# Mutating a minibinder against the FAD assembly factor SdhE

The binder covered a surface of helices and loops on the FAD assembly factor SdhE from Geovibrionaceae. This surface offered exposed backbone for hydrogen bonding, aromatic rings for packing, and a mixture of acidic and basic side chains.

Target sequence: MDKIEMLKKKAIFQAARRAMLENEIFLREYVTNFLPESYGEEELVRLNVLLEKIFDNDLFDVVMGNKMPEQFEGLYDLDLLQDISAFAWKHRELIKERDNKKL

Starting binder, 78 residues: MEVRKTVGDFDYLFRAIPKGNELTHTAVVTNKEGKTRTYLMRLRISPSEMKAAFRRMQNNVITMVQRGEENFELFPDQ

Modelled complex:
């Protein structure tokens, strides 16, 4: 089994098991389809550590645009959190379209 | 804190473990075939808000499972 493939599957597993709906929606899509192509083994290891450690209300504030990643400097891997935030800002309408289709 | 519920075809075991200003929620969801999936939520939250957060987590998990967005066969429990 390729180690990068294993690390991606682990990250998808962590994203899919979040009990806060907005976090699950953003993280699953990000990890499944929108990881930066520059992410190799080290970035994926760091990502899995971030996903294991981040409190869900902190992640919610970042993905929903309530707080900028820089407000969590020193708590979490800032570069990775900034990439998540950039995805969430860029793809916010996509998440709204998914919610509307399920109404 | 521990709550058991049955909604539709699913049984739920919700737990919340407070530790200072941290709250860890778990939910074990079991389908009619006996397969399970575990959900997790960790909050940094004041103790006075923990009961309300636990209720919201329960409702959120029930909503996610009842919409059919979770596939038990794709991500079995560890």
């Amino acid at each position: 089994m390729d180690k990068i493939e294993m690390l991606k599957k682990k990250a998808i597993f962590q994203a899919a098991r979040r009990a806060m709906l907005e976090n699950e929606i953003f993280l699953r899509e990000y990890v499944t389809n929108f990881l930066p192509e520059s992410y190799g083994e080290e970035e994926l290891v760091r990502l899995n550590v971030l996903l294991e450690k981040i409190f869900d209300n902190d992640l919610f504030d970042v993905v929903m645009g309530n707080k900028m990643p820089e407000q969590f400097e020193g708590l979490y891997d800032l570069d990775l959190l900034q990439d998540i935030s950039a995805f969430a800002w860029k793809h916010r309408e996509l998440i709204k379209e998914r919610d509307n289709k399920k109404l | 804190m521990e709550v058991r519920k049955t909604v539709g075809d699913f049984d739920y075991l919700f737990r919340a473990i407070p530790k200072g200003n941290e709250l860890t929620h778990t939910a074990v969801v079991t389908n009619k075939e006996g397969k399970t999936r575990t959900y997790l939520m960790r909050l940094r939250i004041s103790p006075s808000e923990m009961k309300a957060a636990f209720r919201r987590m329960q409702n959120n998990v029930i909503t996610m499972v009842q919409r059919g967005e979770e596939n038990f066969e794709l991500f079995p429990d560890q």

Strand 4 of the binder formed backbone hydrogen bonds with target Arg17, Ala19 and Asp56, while helix 1 lay against target Ala19 and Glu24. All structures and outcomes here came from computation, not from experiment. Each design was made from, and compared with, the best design so far, called the template.

## L43V, R44I and Q78Y

On strand 4, binder Leu43 rested on target Asn57, and binder Arg44 contacted target Phe55, Asn57 and, through a salt bridge, Asp58. The binder's terminal Gln78 touched target Phe13. With these mutations in place, the binder was predicted to underperform the template. No reliable pose emerged, but losing the salt bridge plausibly contributed.

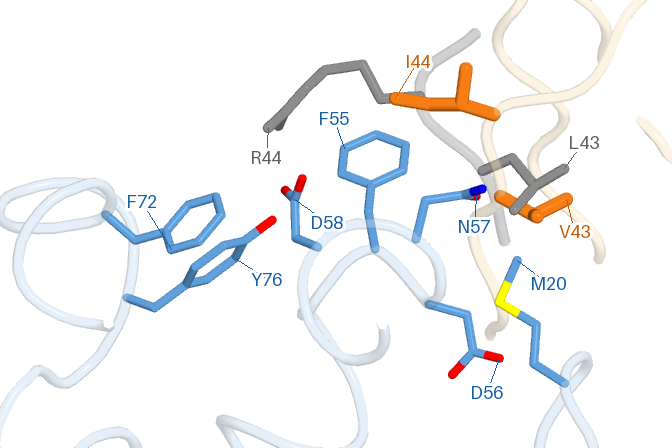
R44I and L43V near target Phe55, Asn57 and Asp58, with old side chains gray, new ones orange and target residues blue. These views use one predicted model apiece and draw its polar contacts as dashes; the description keeps to bonds found in a majority of the models.

## R37I, R42G and R44A

Three strand 4 arginines were replaced: Arg37 near target Arg28, Arg42 bonded to the backbone of target Glu52 and Lys53, and Arg44 paired with target Asp58. Once they were gone, the modelled interaction was severely undermined. The binder could not be placed reliably; lost contacts and a flexible glycine may have outweighed any relief of charge repulsion.

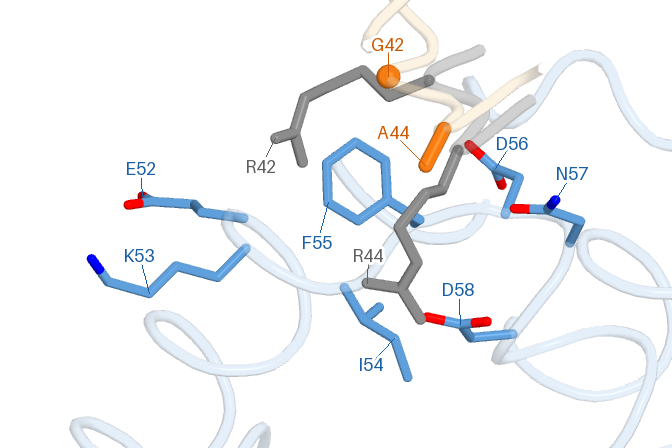
R42G and R44A, overlaid on the template pose, beside target Glu52 through Asp58.

## V61I and M64N

In helix 1, Val61 grazed target Ala19, and Met64 lay against target Ala19 and Glu24. The mutations left the predicted hold looser. The geometry was uncertain, although asparagine may have been too short to replace methionine's contacts.

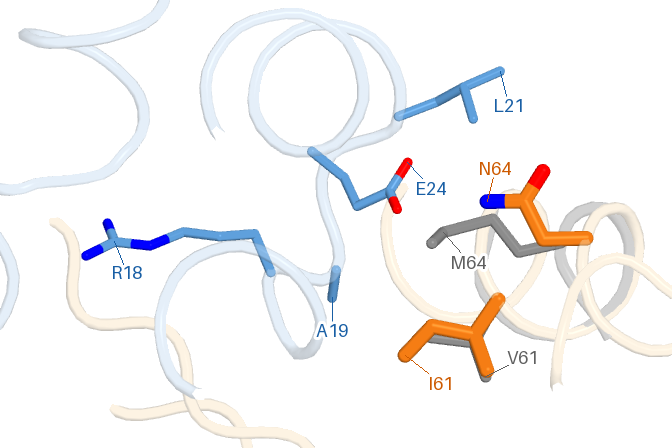
M64N and V61I, overlaid on the template pose, near target Ala19 and Glu24.

## L43F and E69Q

Binder Leu43 contacted target Asn57, while loop residue Glu69 only brushed target Arg28. This variant was modelled as a compromised binder. It had no dependable pose, perhaps because the rigid ring fitted poorly in leucine's place.

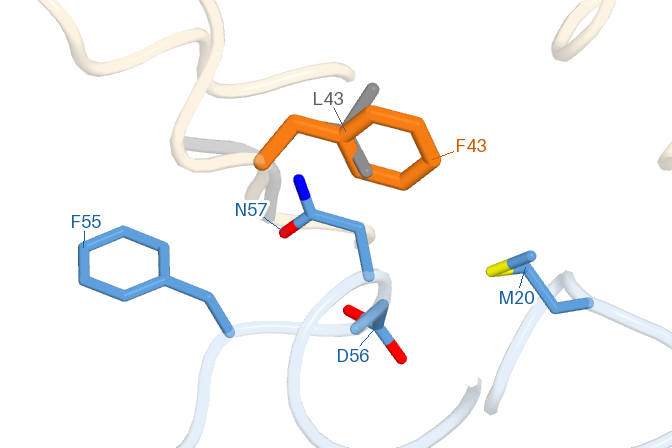
L43F near target Met20 and Asn57.

## R42M and M64K

Besides its hydrogen bonds, binder Arg42 lay on target Phe55; binder Met64 adjoined target Glu24. With both mutations, predicted binding came out stronger, and this design became the template. Met42 retained the packing on target Phe55 and the backbone bonds to Asp56. Lys64 formed a salt bridge with target Glu24 and bonded to the backbone of target Arg18, although binder Thr38 lost its bond to target Arg17. Charge pairing was a likely benefit, but neither mutation was tested alone.

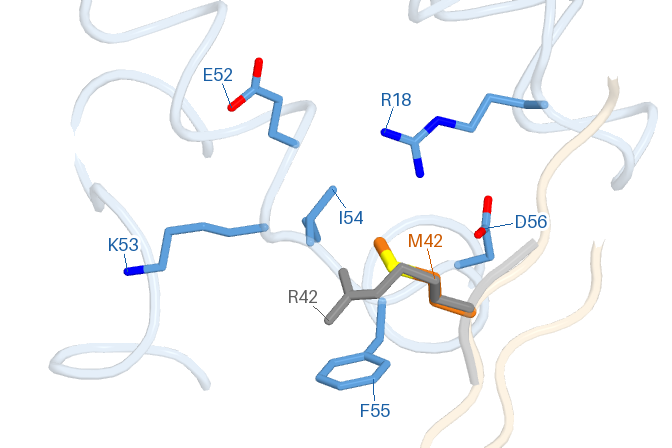
R42M beside target Glu52, Lys53, Phe55 and Asp56.

## R37I, Y39I and R44E

On strand 4, Arg37 now bonded to the backbone of target Ala16, Tyr39 skimmed target Arg17 and Ala19, and Arg44 still paired with target Asp58. The computed outcome was strongly negative for binding. No trustworthy complex resulted; a glutamate facing target Asp58 would probably turn attraction into repulsion.

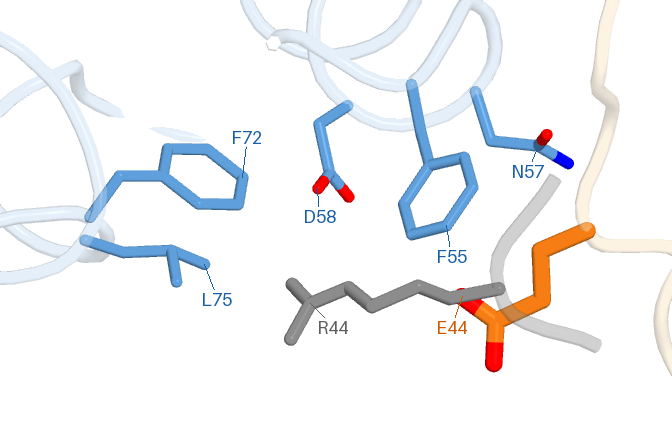
R44E near target Phe55, Asn57 and Asp58.

## L40I and N71D

Leu40, on strand 4, paired its backbone with target Arg17 and Ala19 and leaned on the former. Binder loop residue Asn71 made no lasting contact. With both mutations, the binder was predicted to outperform the template and replaced it. The contacts were unchanged and did not explain the gain, though β-branched isoleucine generally suits strands.

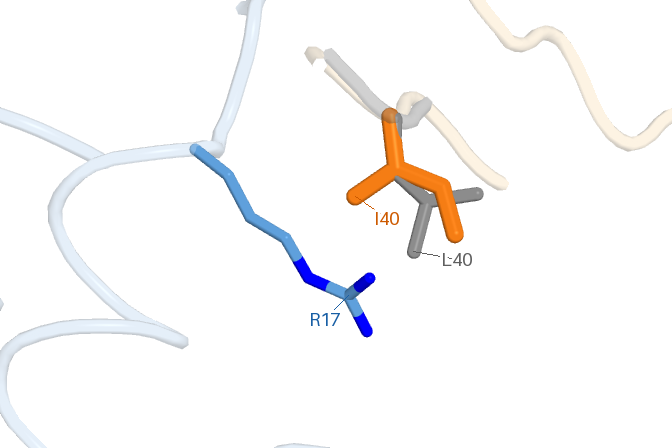
L40I beside target Arg17.

## I40A and R44M

Binder Ile40 lay against target Arg17, and binder Arg44 supplied the salt bridge to target Asp58. Once both were mutated, the computed interaction was greatly weakened. The pose was unresolved, but less packing and a missing charge could have loosened the strand.

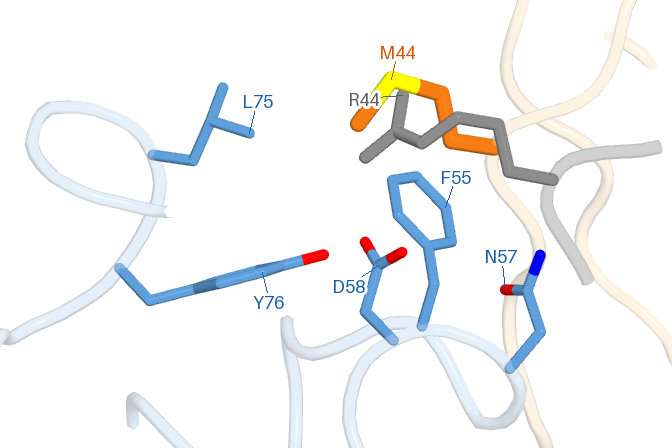
R44M near target Phe55, Asp58 and Tyr76.

## Y39E, M57Y and K64Y

Binder Tyr39 rested on target Arg17; in helix 1, Met57 touched target Ala19 and Lys64 paired with target Glu24. The mutations left the predicted grip looser. The binder shifted: Glu39 met target Phe13, Tyr57 lacked a stable contact, and Tyr64 lay on target Ala16 and Arg17 while hydrogen bonding to Ala16 and Glu24. These contacts apparently did not repay the loss of the salt bridge and of the backbone bond between binder Ile40 and target Arg17.

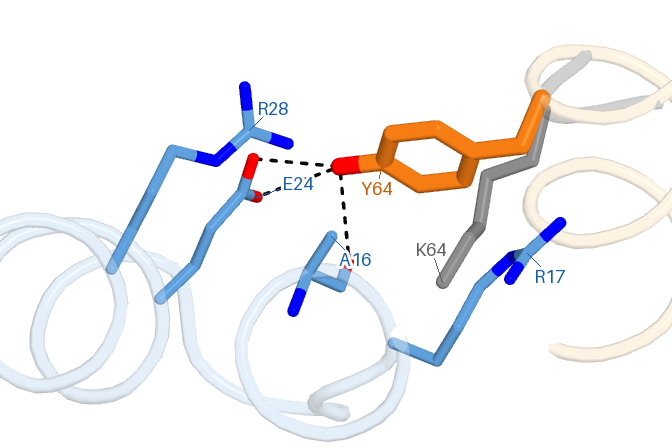
K64Y near target Ala16, Arg17 and Glu24, with the old binder overlaid on the new pose.

## T38Y and V61W

Thr38 on strand 4 lightly touched target Phe13 and Arg17, as Val61 on helix 1 did target Ala19. The variant was modelled as a severely compromised binder. Its placement was uncertain, and the large rings may have crowded the interface.

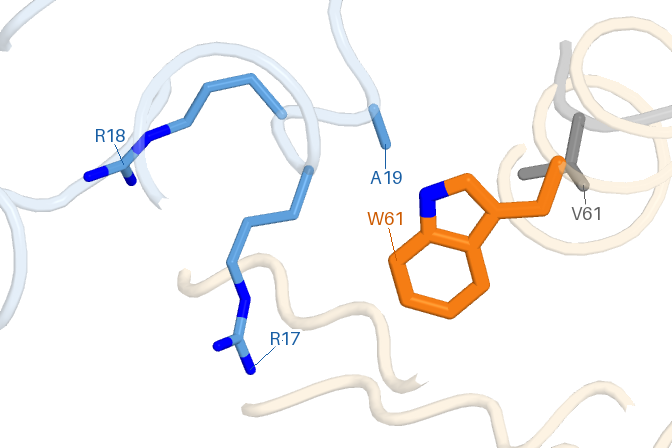
V61W near target Arg17, Arg18 and Ala19.

## M42R, K64L and D71N

Binder Met42 lay on target Phe55, binder Lys64 paired with target Glu24, and binder Asp71 had no regular partner. With these mutations, predicted binding came out far weaker. No convincing pose was found. Two mutations merely restored starting residues, so suspicion fell on leucine, which could not pair with target Glu24, although its effect was not isolated.

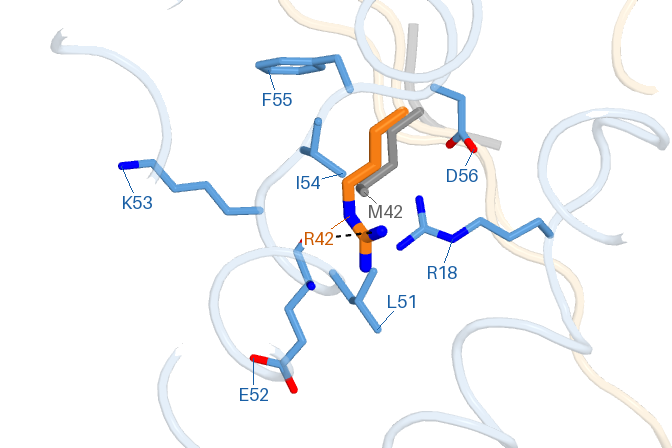
M42R beside target Glu52, Lys53 and Phe55.

## A53S, T63I and F75D

Ala53 and Thr63 in helix 1 had no persistent target contact, while binder loop residue Phe75 covered target Ile12 and Phe13. The computed outcome was positive for binding, and all three mutations were kept. Asp75 still touched target Phe13. Binder Arg67 gained a hydrogen bond to the backbone of target Lys101, while binder Lys64 lost its bond to target Arg18. This exchange did not clearly explain the gain.

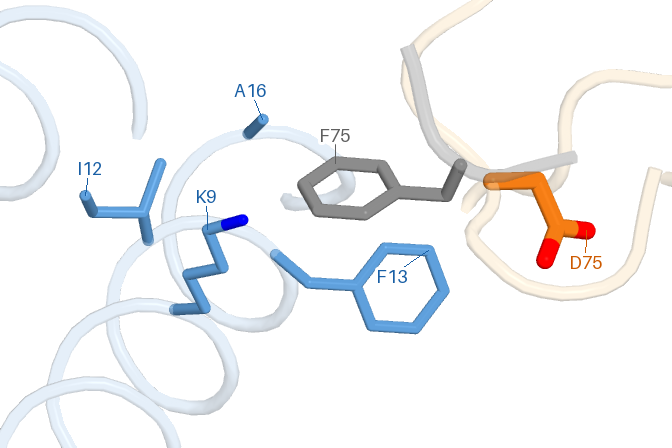
F75D near target Lys9, Ile12 and Phe13.

## R37E and M42F

Binder Arg37 bonded to target Ala16 and here also paired with target Glu24, despite lying near target Arg28. Binder Met42 rested on target Phe55. With both replaced, the binder was predicted to fall far short of the template. The pose was unreliable; repulsion from target Glu24 or the bulk of phenylalanine could have been responsible.

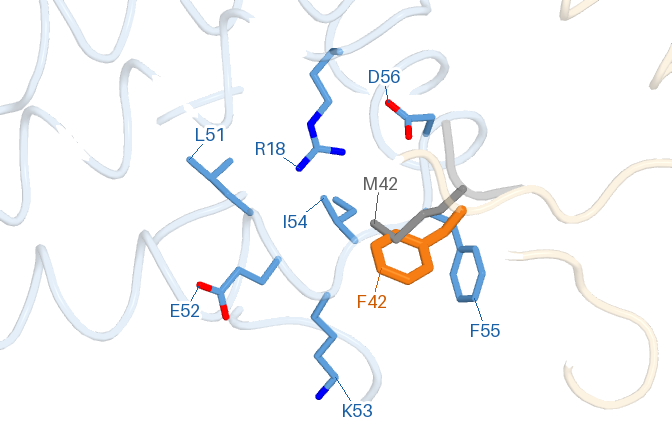
M42F, overlaid on the template pose, near target Arg18, Phe55 and Asp56.

## A16S, K51R and E73D

Binder Ala16 in strand 2, Lys51 in helix 1 and Glu73 in a loop all lacked sustained target contacts. Once they were mutated, the modelled interaction was strengthened, giving a new template. The new residues also stayed clear, but binder Tyr39 regained packing on target Arg17, and binder Asn60 its bond to the backbone of target Ala19. The effect was probably indirect.

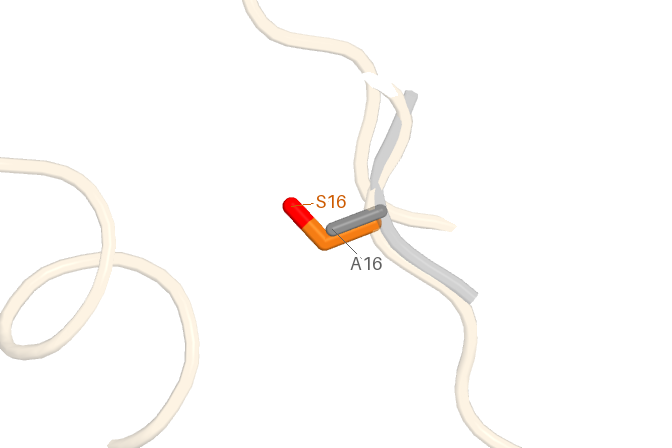
Binder mutation A16S, with no target residue near enough to draw.

## E22L and M42Q

Glu22 on strand 3 and Met42 on strand 4 both contacted target Phe55. The mutations left the predicted hold looser. Both new residues still touched that ring, Gln42 added bonds to the backbone of target Glu52 and Ile54, and binder Lys64 regained its bond to target Arg18. The contacts alone did not explain the decline; the new bonds may not have repaid the cost of displacing water.

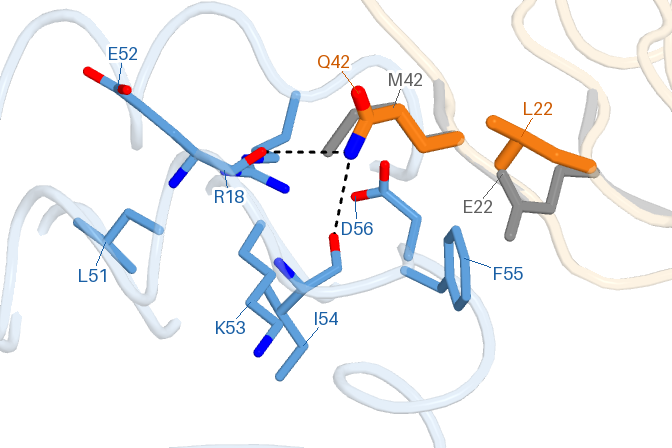
M42Q and E22L near target Glu52, Ile54 and Phe55.

## L43Q and I45T

Binder Leu43 rested on target Asn57, which binder loop residue Ile45 only grazed. The variant was modelled as a much poorer binder. Gln43 scarcely reached target Phe55 and Asn57, Thr45 made no lasting contact, and binder Asn60 lost its bond to target Ala19. The polar replacements probably eroded packing at the strand's end.

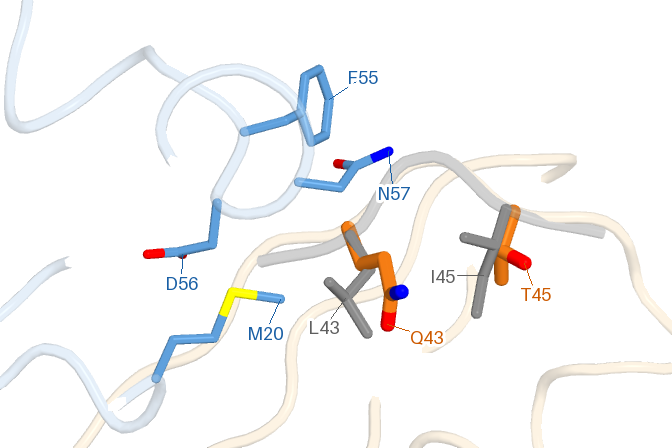
L43Q and I45T near target Met20, Phe55 and Asn57.

## What this target wanted from a binder

The best design carried A16S, L40I, R42M, K51R, A53S, T63I, M64K, N71D, E73D and F75D. It was predicted to bind far better than the start, with a confidently modelled interface.

Final sequence: MEVRKTVGDFDYLFRSIPKGNELTHTAVVTNKEGKTRTYIMMLRISPSEMRASFRRMQNNVIIKVQRGEEDFDLDPDQ

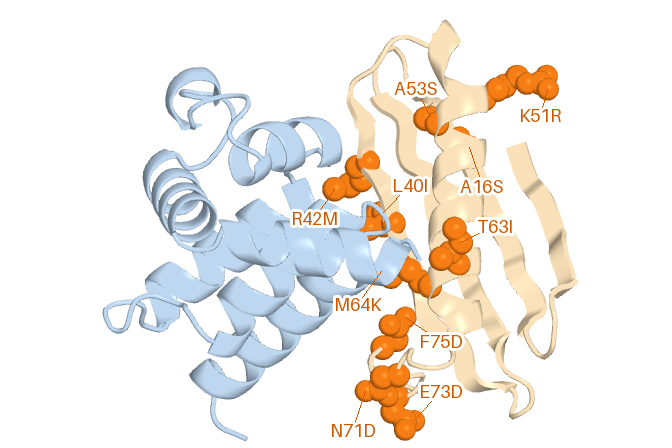
The final complex, with the target pale blue, the binder pale orange and mutated side chains as orange spheres.

The predictions favored an interface carried by strand 4, with the backbone of binder position 40 bonded to target Arg17 and Ala19, and that of position 42 to target Asp56. The preferred binder side chains were nonpolar from Ile40 through Met41 and Met42 to Leu43. Positive charges suited the target's acids, with binder Arg44 facing Asp58 and binder Lys64 facing Glu24.

The predictions disfavored designs that replaced binder Arg37, Leu43, Arg44 or Lys64, enlarged Val61, or put glycine, phenylalanine or glutamine at position 42. Because mutations always came in groups, these preferences remained inferences.